Scientist: The starting design is an antibody Fv against a bacterial NifU C-terminal domain-containing protein, associated with iron-sulfur cluster assembly.

Target: MTQAWDDLPPTREAVESWLDQIRPALVADGGNVELNVVDRDGTVRIALEGACTDCPTRLATLRPGIEEPLREALAGIPAVIAVDS

Starting design: VH: EVQLVESGPALVKPTQTLTLTCSFSGFSLSTSGENVSWIRQPPGKALEWLALIYRRSGKDYITYSSSLKTRLTISKDTSKSQVVLTMTNMDPVDTATYYCARAIPLSLYVLSGLDLWGRGTLVTVSS VL: QPVLTQPPSASGTPGQRVTISCSGSSSIIGVNLISWYQQVPGTAPKLLIYGNKRRPSGVPDRFSGSKSATSASLAISGLQSEDEADYYCAAWVNSLNPYVVFGGGTKLTVL

Here is the predicted structure of the unmutated complex.
């Protein structure tokens, strides 16, 4: 496998397209997600929104619901970080 | 150990309705959380996805192949550990081996594979 | 309607490394998870790879998956005669109502 595309950060458009695929399910669960920025190193910064009223629900959404499958779907993402908005 | 078994008629005449049942066997671990897909394969041809029923956040969701959705109905009976597929207006081109398979999640919002398949049942549609 | 394209056949000799490709648009492959299935003739398919590169328990590490924006690949190293089978890629479109697109399959012959 060549290293060129495995090492490249994703485009903003690719990350947004992925988020759009899960956004209906996230909204149905009372949440939402907004893409803040994709850093030059590929770190994805997102804002979690919605009816989350406690920290365990927010954490349960971020790591297993978004970070792990997003990093599996798109190469070049060293981390996914939740930011305040 | 969880196993899936397809059952239904081996022979169907054109225009008839096909009903297939996918039965789960194993311990009580085959309870209300299972996700099931139907796939078919005409003899010597590629796999073709038909339908999915899956559970997320206490609610069942159903999808159908866009080309076949007017002919397909999928339902689940958790008390019998069964998933049923109905396909209307059968035609000889629908002759295929029909499989049920368990869909596995990667995460709460993301499905990623079919990890357990039944042995398949051949359905022949002949006039 | 989304399409995943696989070569209809591939071949190799025992001990070699073989790759099987799965091509599609970036809207299908680039943003979705890919799984791979092995089907020995006369049997049901078996999951080899899910989540682009994960192996289920019992699948040897000589099977590996990888993906780019428009292509996914299954690699088989140390090819063995029992690897002779049909191989299918699939893309998992995830949403409130998820669905699956299968590739056309690749027949692998071990010479």
């Amino acid at each position: 496998m060549t290293q060129a595309w495995d090492d490249l950060p994703p485009t903003r458009e690719a990350v947004e397209s992925w988020l759009d695929q899960i956004r209906p399910a996230l909204v149905a669960d009372g949440g939402n997600v907004e893409l803040n920025v994709v850093d030059r190193d590929g770190t994805v910064r997102i804002a979690l929104e919605g009816a989350c009223t406690d920290c365990p629900t927010r954490l349960a959404t971020l790591r297993p619901g978004i970070e792990e499958p997003l990093r599996e779907a798109l190469a070049g993402i060293p981390a996914v970080i939740a930011v305040d908005s | 150990e969880v196993q899936l078994v397809e059952s239904g008629p081996a022979l169907v005449k054109p225009t008839q309705t096909l009903t297939l049942t996918c039965s789960f066997s194993g311990f009580s671990l085959s309870t209300s959380g299972e996700n099931v897909s139907w796939i078919r394969q005409p003899p010597g041809k590629a796999l073709e996805w038909l339908a999915l029923i899956y559970r997320r956040s206490g609610k069942d969701y159903i999808t159908y192949s866009s080309s076949l959705k007017t002919r397909l109905t999928i339902s689940k009976d958790t008390s019998k550990s069964q998933v049923v597929l109905t396909m209307t207006n059968m035609d000889p081109v629908d002759t295929a081996t029909y499989y049920c398979a368990r869909a596995i999640p990667l995460s709460l919002y993301v499905l990623s594979g079919l990890d357990l398949w039944g042995r398949g049942t051949l359905v022949t549609v002949s006039s | 309607q989304p399409v995943l394209t696989q070569p209809p056949s591939a071949s190799g000799t025992p001990g070699q490394r073989v790759t099987i490709s799965c091509s599609g648009s970036s809207s299908i492959i680039g943003v979705n998870l890919i799984s791979w299935y092995q089907q020995v003739p006369g049997t049901a398919p078996k999951l080899l790879i899910y989540g682009n590169k994960r192996r289920p328990s019992g699948v040897p590490d000589r099977f590996s998956g990888s993906k780019s924006a428009t292509s996914a690949s299954l690699a088989i190293s140390g090819l063995q005669s029992e690897d002779e089978a049909d191989y299918y890629c699939a893309a998992w479109v995830n949403s409130l109502n998820p669905y699956v697109v299968f590739g056309g399959g690749t027949k692998l012959t071990v010479l």

How does it sit?

Colleague: All structures and binding outcomes here are computed by a predictive model, not measured. H: and L: mark the antibody's heavy and light chains, each numbered sequentially, and unprefixed residues are the target's.

The site is largely helical. H:Tyr109 in CDR-H3 rests against Ile22, Ala25, Leu26 and Gly65 and hydrogen-bonds to Asp29, which also engages H:Arg56 and H:Ser57 in CDR-H2. H:Leu106, H:Ser107 and H:Val110 cover Pro69, while the light chain reaches Gln21, Pro24, Glu72 and Ala73. This is our initial reference.

Scientist: Does L:p.Gly30Asp + L:p.Asn52Tyr improve recognition of the target?

Colleague: No, predicted recognition worsens. L:Gly30 in CDR-L1 skims Ala73 and Leu74, and L:Asn52 in CDR-L2 hydrogen-bonds to the Glu72 backbone. Added charge or bulk may fit poorly here, but the variant cannot be placed reliably, so its contacts are unknown.

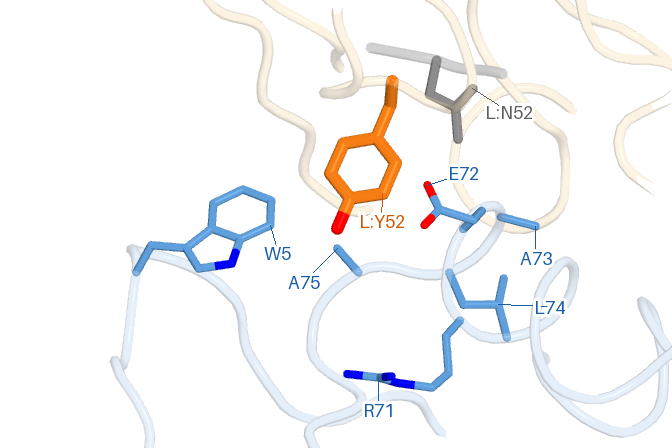
L:p.Asn52Tyr near Glu72 and Ala73, with the old side chain gray, the new one orange and target residues blue. Dashes in these pictures mark polar contacts in a single prediction; only those that persist from model to model count as bonds in the text.

Scientist: I'm curious whether L:p.Lys53Ser + L:p.Asn94His holds the target more firmly than the reference does.

Colleague: No, less firmly, by prediction. L:Lys53 in CDR-L2 only grazes Glu72, as L:Asn94 in CDR-L3 does Gln21 and Ile22. Removing a positive charge near glutamate could matter, but no dependable pose emerges to explain the loss.

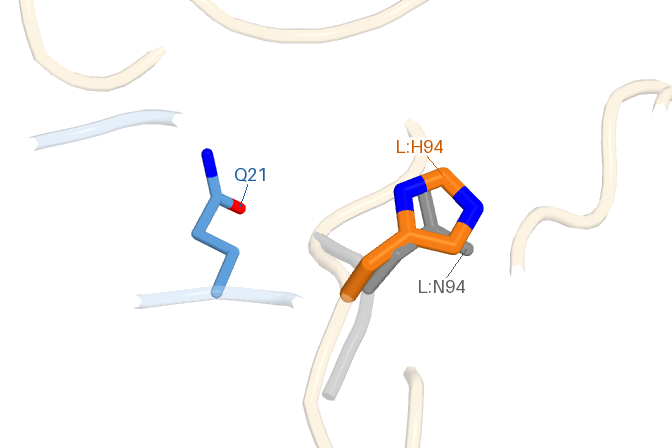
L:p.Asn94His beside Gln21.

Scientist: How does binding shift, if at all, with H:p.Arg56Leu + H:p.Leu106Pro + H:p.Ser107Phe?

Colleague: Predicted binding falls sharply. The original residues supply a salt bridge to Asp29, nonpolar contact with Pro69 and a hydrogen bond to the Pro64 backbone, respectively. Leucine cannot form that bridge, proline constrains the loop and phenylalanine needs room. The pose is uncertain, and any of them could be responsible.

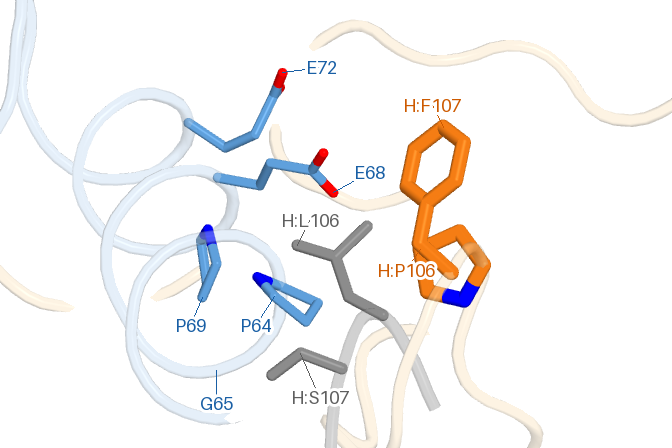
H:p.Ser107Phe + H:p.Leu106Pro laid onto the earlier design's pose, near Pro64, Gly65 and Pro69.

Scientist: Does L:p.Asn32Ser + L:p.Gly51Ile + L:p.Lys53Arg improve recognition?

Colleague: Yes, predicted recognition improves, and this becomes the reference. In CDR-L2, two marginal neighbors of Glu72 now engage it: L:Ile51 lies against it and L:Arg53 forms a salt bridge. L:Ser32 gives up the CDR-L1 hydrogen bond to Gln21, but L:Asn94 gains one. L:Val31 also meets Trp18, and H:Leu106 reaches Glu68. A closer fit around Glu72 may help, though no substitution can be credited individually.

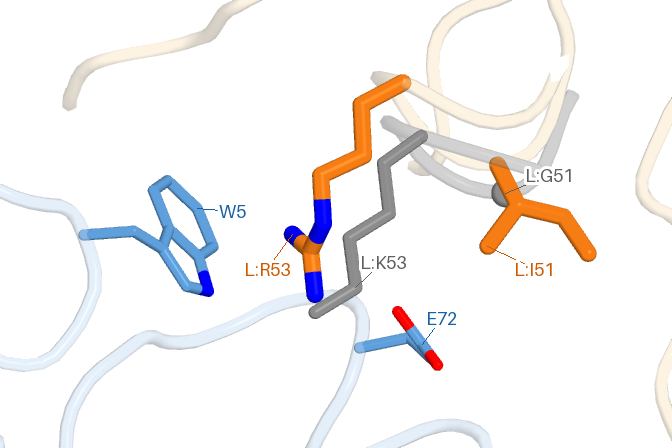
L:p.Lys53Arg + L:p.Gly51Ile with Trp5 and Glu72.

Scientist: Is the target held more firmly with H:p.Lys59Arg + L:p.Ser95Gly?

Colleague: Yes, the model has it held more firmly, so both carry forward into the new reference. Neither lysine nor arginine at H:59 in CDR-H2 makes lasting target contact, and L:95 in CDR-L3 merely brushes Gln21 and Ala25 either way. H:Tyr109 gains contact with Leu62, but the substituted residues' own contacts don't explain the improvement.

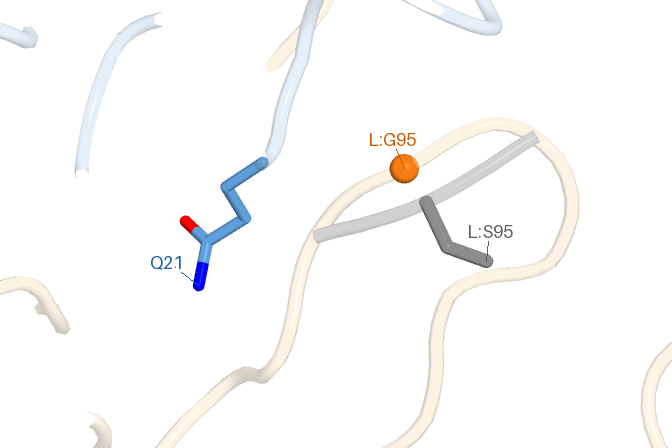
L:p.Ser95Gly beside Gln21.

Scientist: Could you tell me how binding shifts with H:p.Arg56His?

Colleague: It shifts far downward in the prediction. Arginine lies against Ala25, hydrogen-bonds to its backbone and forms a salt bridge with Asp29. Histidine still touches and hydrogen-bonds to Asp29, but loses the bridge and Ala25. Since it is shorter and mostly neutral, I infer that reach and positive charge matter here.

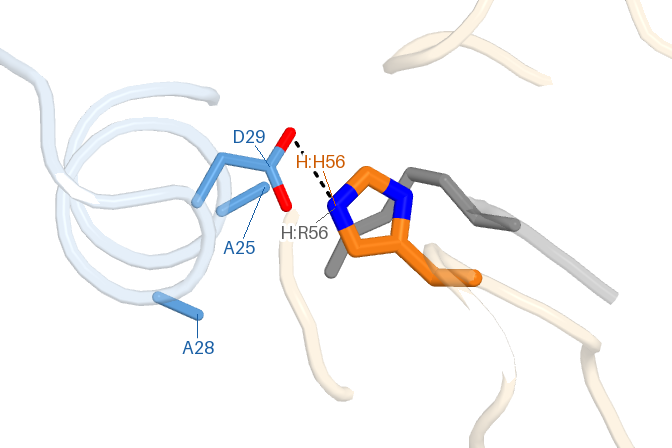
H:p.Arg56His with Ala25, Ala28 and Asp29.

Scientist: Does H:p.Tyr61Glu + H:p.Tyr109His + L:p.Gly95Ser give better recognition?

Colleague: No, predicted recognition is much worse, with no trustworthy placement. H:Tyr61 in CDR-H2 skirts Ala28 and Asp29, so glutamate there might be repelled. Histidine offers less nonpolar surface than H:Tyr109 for Leu26 and Leu62, and the peripheral L:95 reverts to serine. Their effects can't be separated.

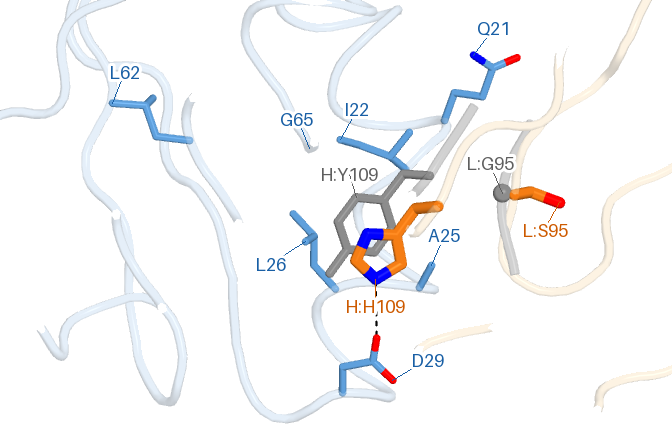
H:p.Tyr109His + L:p.Gly95Ser near Gln21, Ala25, Leu26 and Asp29.

Scientist: I wonder whether L:p.Val31Leu leaves the target bound more firmly.

Colleague: Yes, more firmly in the model, making this the reference. Valine in CDR-L1 contacts only Trp18, whereas leucine spreads across Ser17, Trp18 and Gln21. The longer nonpolar side chain probably fits this helix face better. The gain comes despite H:Arg56 losing its hydrogen bond to the Ala25 backbone.

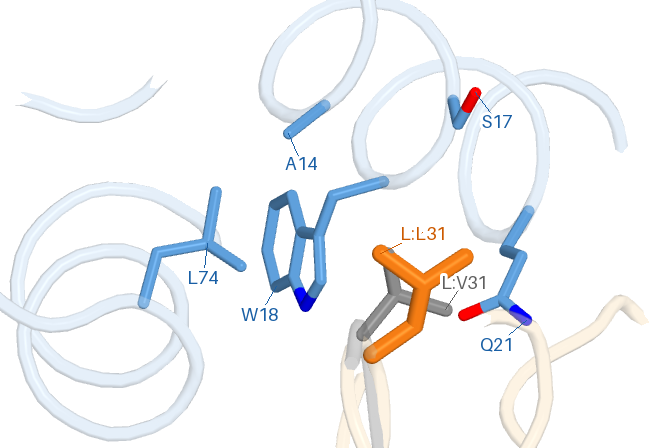
L:p.Val31Leu with Ser17, Trp18 and Gln21.

Scientist: What happens to binding with H:p.Ser57Leu + H:p.Leu108Phe?

Colleague: Predicted binding stays about level, and the reference stands. H:Leu57 trades serine's hydrogen bond to Asp29 for close contact with Asp29 and Thr61. In CDR-H3, H:Phe108 settles against Thr61, which leucine only grazes. The added surface may offset the lost bond.

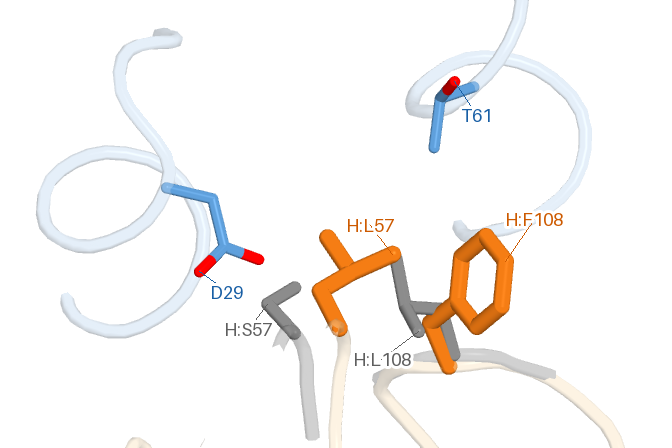
H:p.Ser57Leu + H:p.Leu108Phe with Asp29 and Thr61.

Scientist: Does L:p.Leu31Ile improve recognition?

Colleague: No, predicted recognition worsens. Isoleucine keeps Ser17 and Trp18 but lets go of Gln21 in this design. It is the same size as leucine but branches nearer the backbone, as valine does, so shape seems to matter beyond hydrophobicity.

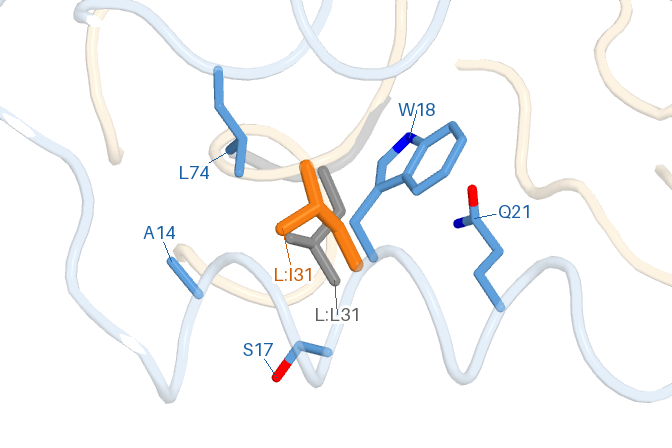
L:p.Leu31Ile with Ser17, Trp18 and Gln21.

Scientist: Is the target bound more firmly with H:p.Tyr61Arg?

Colleague: No, about as firmly by prediction, so it isn't kept. Tyrosine just brushes Ala28, while arginine forms a salt bridge with Asp29, and L:Ser27 gains a backbone hydrogen bond to Gln21. Asp29 already pairs with H:Arg56, so another positive partner may add little.

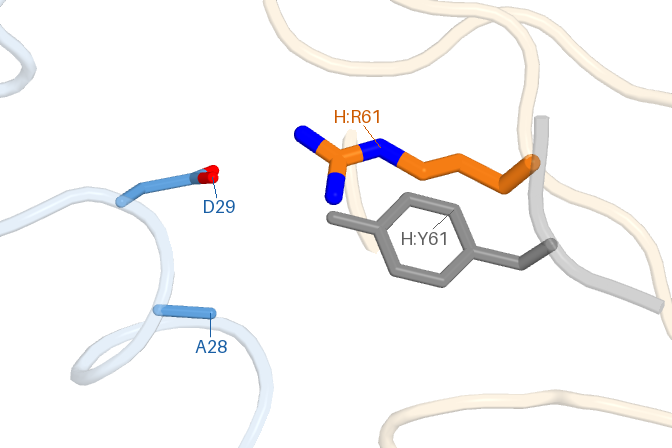
H:p.Tyr61Arg with Ala28 and Asp29.

Scientist: Which way does binding move, if at all, with H:p.Arg56Phe + L:p.Asn94Phe?

Colleague: Steeply downward, the model predicts. H:Phe56 loses both Ala25 and the Asp29 salt bridge. L:Phe94 stays against Gln21, hydrogen-bonding through backbone, but leaves Ile22, and L:Leu31 slips off Trp18. The histidine result makes arginine's loss a likely cause, though L:Phe94 may contribute.

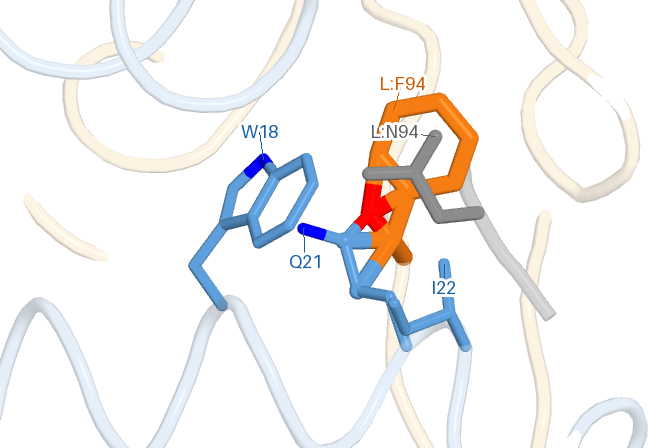
L:p.Asn94Phe with Trp18, Gln21 and Ile22.

Scientist: Does H:p.Tyr61Trp + L:p.Asn52Gly confer better recognition?

Colleague: No, computed recognition declines. Tryptophan makes fuller contact with Ala28 than tyrosine, but glycine has no side chain to replace asparagine's hydrogen bond to the Glu72 backbone. That bond may be worth more than the extra surface, although neither substitution appears alone.

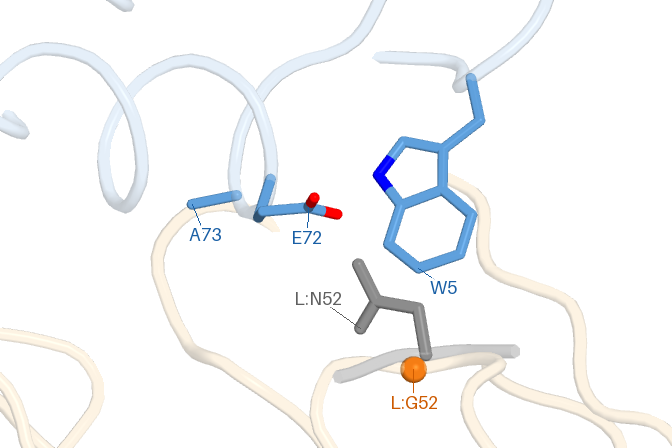
L:p.Asn52Gly with Trp5, Glu72 and Ala73.

Scientist: Does H:p.Arg56Asn + H:p.Tyr109Arg + L:p.Leu96Ile hold the target more firmly than the reference?

Colleague: No, far less firmly in the prediction, and the pose is unresolved. Asparagine lacks the charge H:Arg56 offers Asp29, while arginine at H:109 would bring charge to the ring's place beside Leu26 and Leu62. L:Leu96 in CDR-L3, which covers Pro24 and Ala25, changes shape too. Each could contribute.

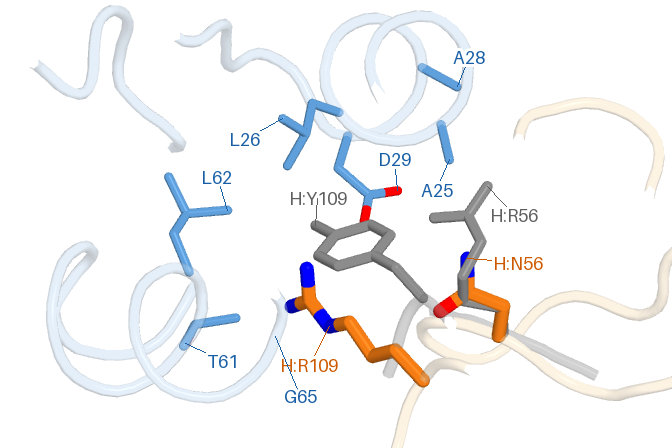
H:p.Tyr109Arg + H:p.Arg56Asn laid onto the earlier design's pose, near Ala25, Leu26, Asp29 and Leu62.

Scientist: How does binding shift with L:p.Leu31Ile + L:p.Asn94Gly?

Colleague: Downward, by prediction. Here L:Ile31 keeps all of leucine's partners and adds a backbone hydrogen bond to Gln21, so losing Gln21 cannot be a general explanation for isoleucine's results. L:Gly94 bonds to Gln21 through backbone but lacks asparagine's snug contact with Gln21 and Ile22. Isoleucine alone already does worse, leaving glycine's share unclear.

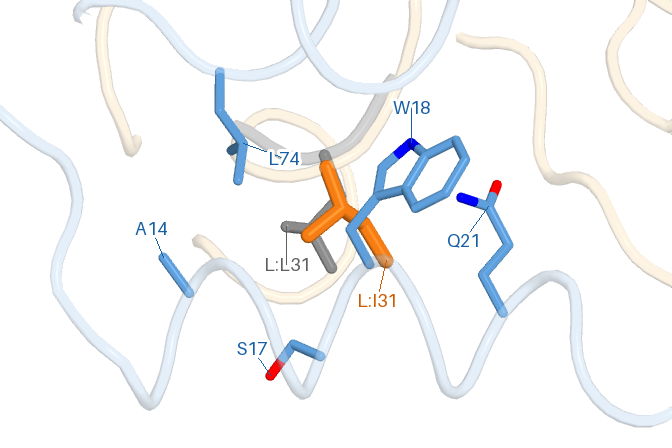
L:p.Leu31Ile with Ala14, Ser17, Trp18 and Gln21.

Scientist: Is recognition improved by H:p.Leu106Ile + H:p.Tyr109Trp + L:p.Arg54Thr?

Colleague: No, predicted recognition is far poorer. H:Ile106 keeps Pro69 but loses Glu68 and Glu72, and L:Thr54 in CDR-L2 forfeits arginine's salt bridges to those same glutamates. H:Trp109 still hydrogen-bonds to Asp29 but touches Thr61 instead of Leu62, and L:Asn94 releases Gln21. Uncovering the acidic patch is a plausible cause, though not an isolated one.

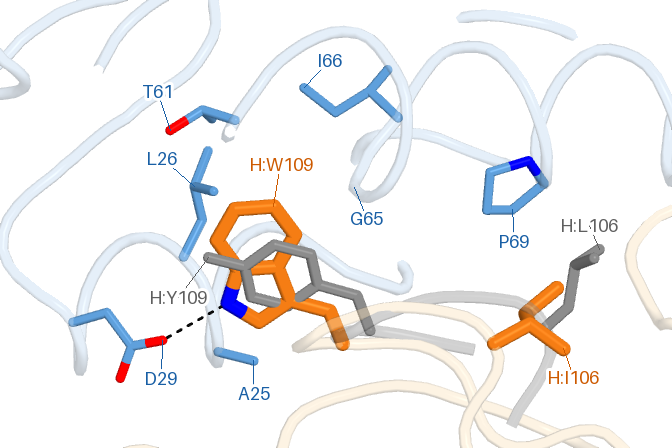
H:p.Tyr109Trp + H:p.Leu106Ile near Leu26, Asp29, Thr61 and Pro69.

Scientist: I'm curious whether L:p.Ser27Gln gives a firmer hold.

Colleague: No, the predicted hold is much the same, so serine stays. Both residues make only glancing contact with Gln21, suggesting that this CDR-L1 position is too peripheral for extra length to help.

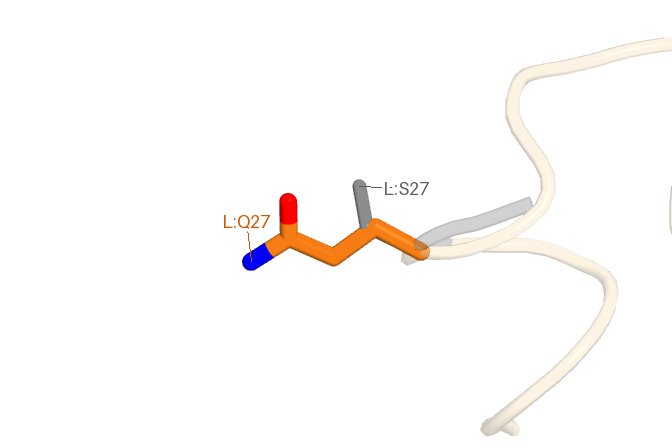
L:p.Ser27Gln, with no target residue close enough to be drawn.

Scientist: Can you tell me how binding shifts with H:p.Tyr109Asn?

Colleague: Predicted binding shifts downward. Asparagine touches Ile22 and Ala25 and hydrogen-bonds to the Gln21 backbone, but abandons tyrosine's contacts with Leu26, Asp29, Leu62 and Gly65. H:Leu108 moves against Leu26, perhaps compensating in part. A small amide apparently cannot replace a ring that spans nonpolar surface and offers Asp29 a hydroxyl.

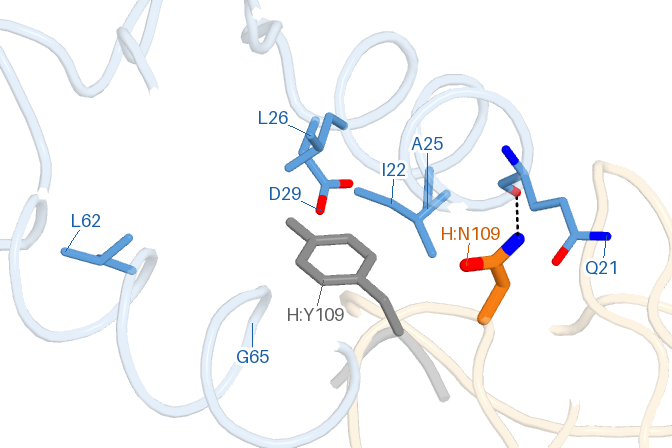
H:p.Tyr109Asn with Gln21, Ile22, Ala25, Leu26 and Asp29.

Scientist: Which design is best overall?

Colleague: The one carrying H:p.Lys59Arg + L:p.Val31Leu + L:p.Asn32Ser + L:p.Gly51Ile + L:p.Lys53Arg + L:p.Ser95Gly. It is predicted to bind far better than the start, with a confidently modelled interface.

Its sequence: VH: EVQLVESGPALVKPTQTLTLTCSFSGFSLSTSGENVSWIRQPPGKALEWLALIYRRSGRDYITYSSSLKTRLTISKDTSKSQVVLTMTNMDPVDTATYYCARAIPLSLYVLSGLDLWGRGTLVTVSS VL: QPVLTQPPSASGTPGQRVTISCSGSSSIIGLSLISWYQQVPGTAPKLLIYINRRRPSGVPDRFSGSKSATSASLAISGLQSEDEADYYCAAWVNGLNPYVVFGGGTKLTVL

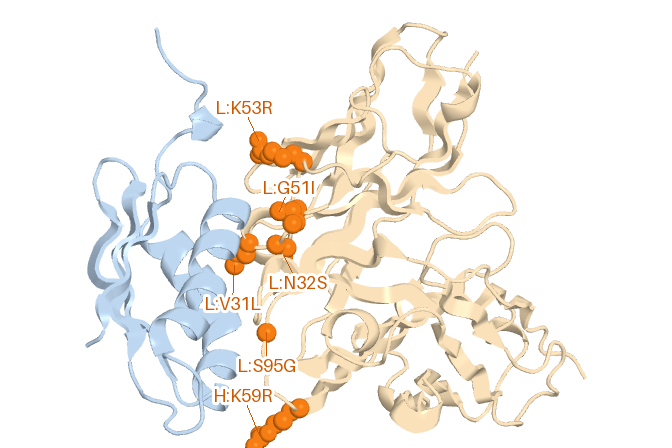
The whole final complex, with the target pale blue, the binder pale orange and side chains that differ from the start as orange spheres.

Scientist: So what does this target want from a binder?

Colleague: The predictions favor a long, positive side chain at H:56 for Asp29, tyrosine at H:109 spanning Ala25, Leu26 and Leu62, and leucine at L:31 against Ser17, Trp18 and Gln21. Single substitutions support each of these.

With less certainty, because the evidence comes from combinations, they favor nonpolar H:Leu106 and L:Ile51 plus positive L:Arg54 around Glu68, Pro69 and Glu72. The L:Arg53 salt bridge does not persist in the final model. Small polar H:Ser107 and L:Asn52 suit the target's backbone, L:Asn94 suits Gln21, and L:Leu96 covers Pro24.

The predictions argue against removing the charge at H:56, shrinking the ring at H:109 or branching near the backbone at L:31. Extra bulk near Thr61, another arginine for Asp29 and a longer side chain at L:27 bring no expected gain.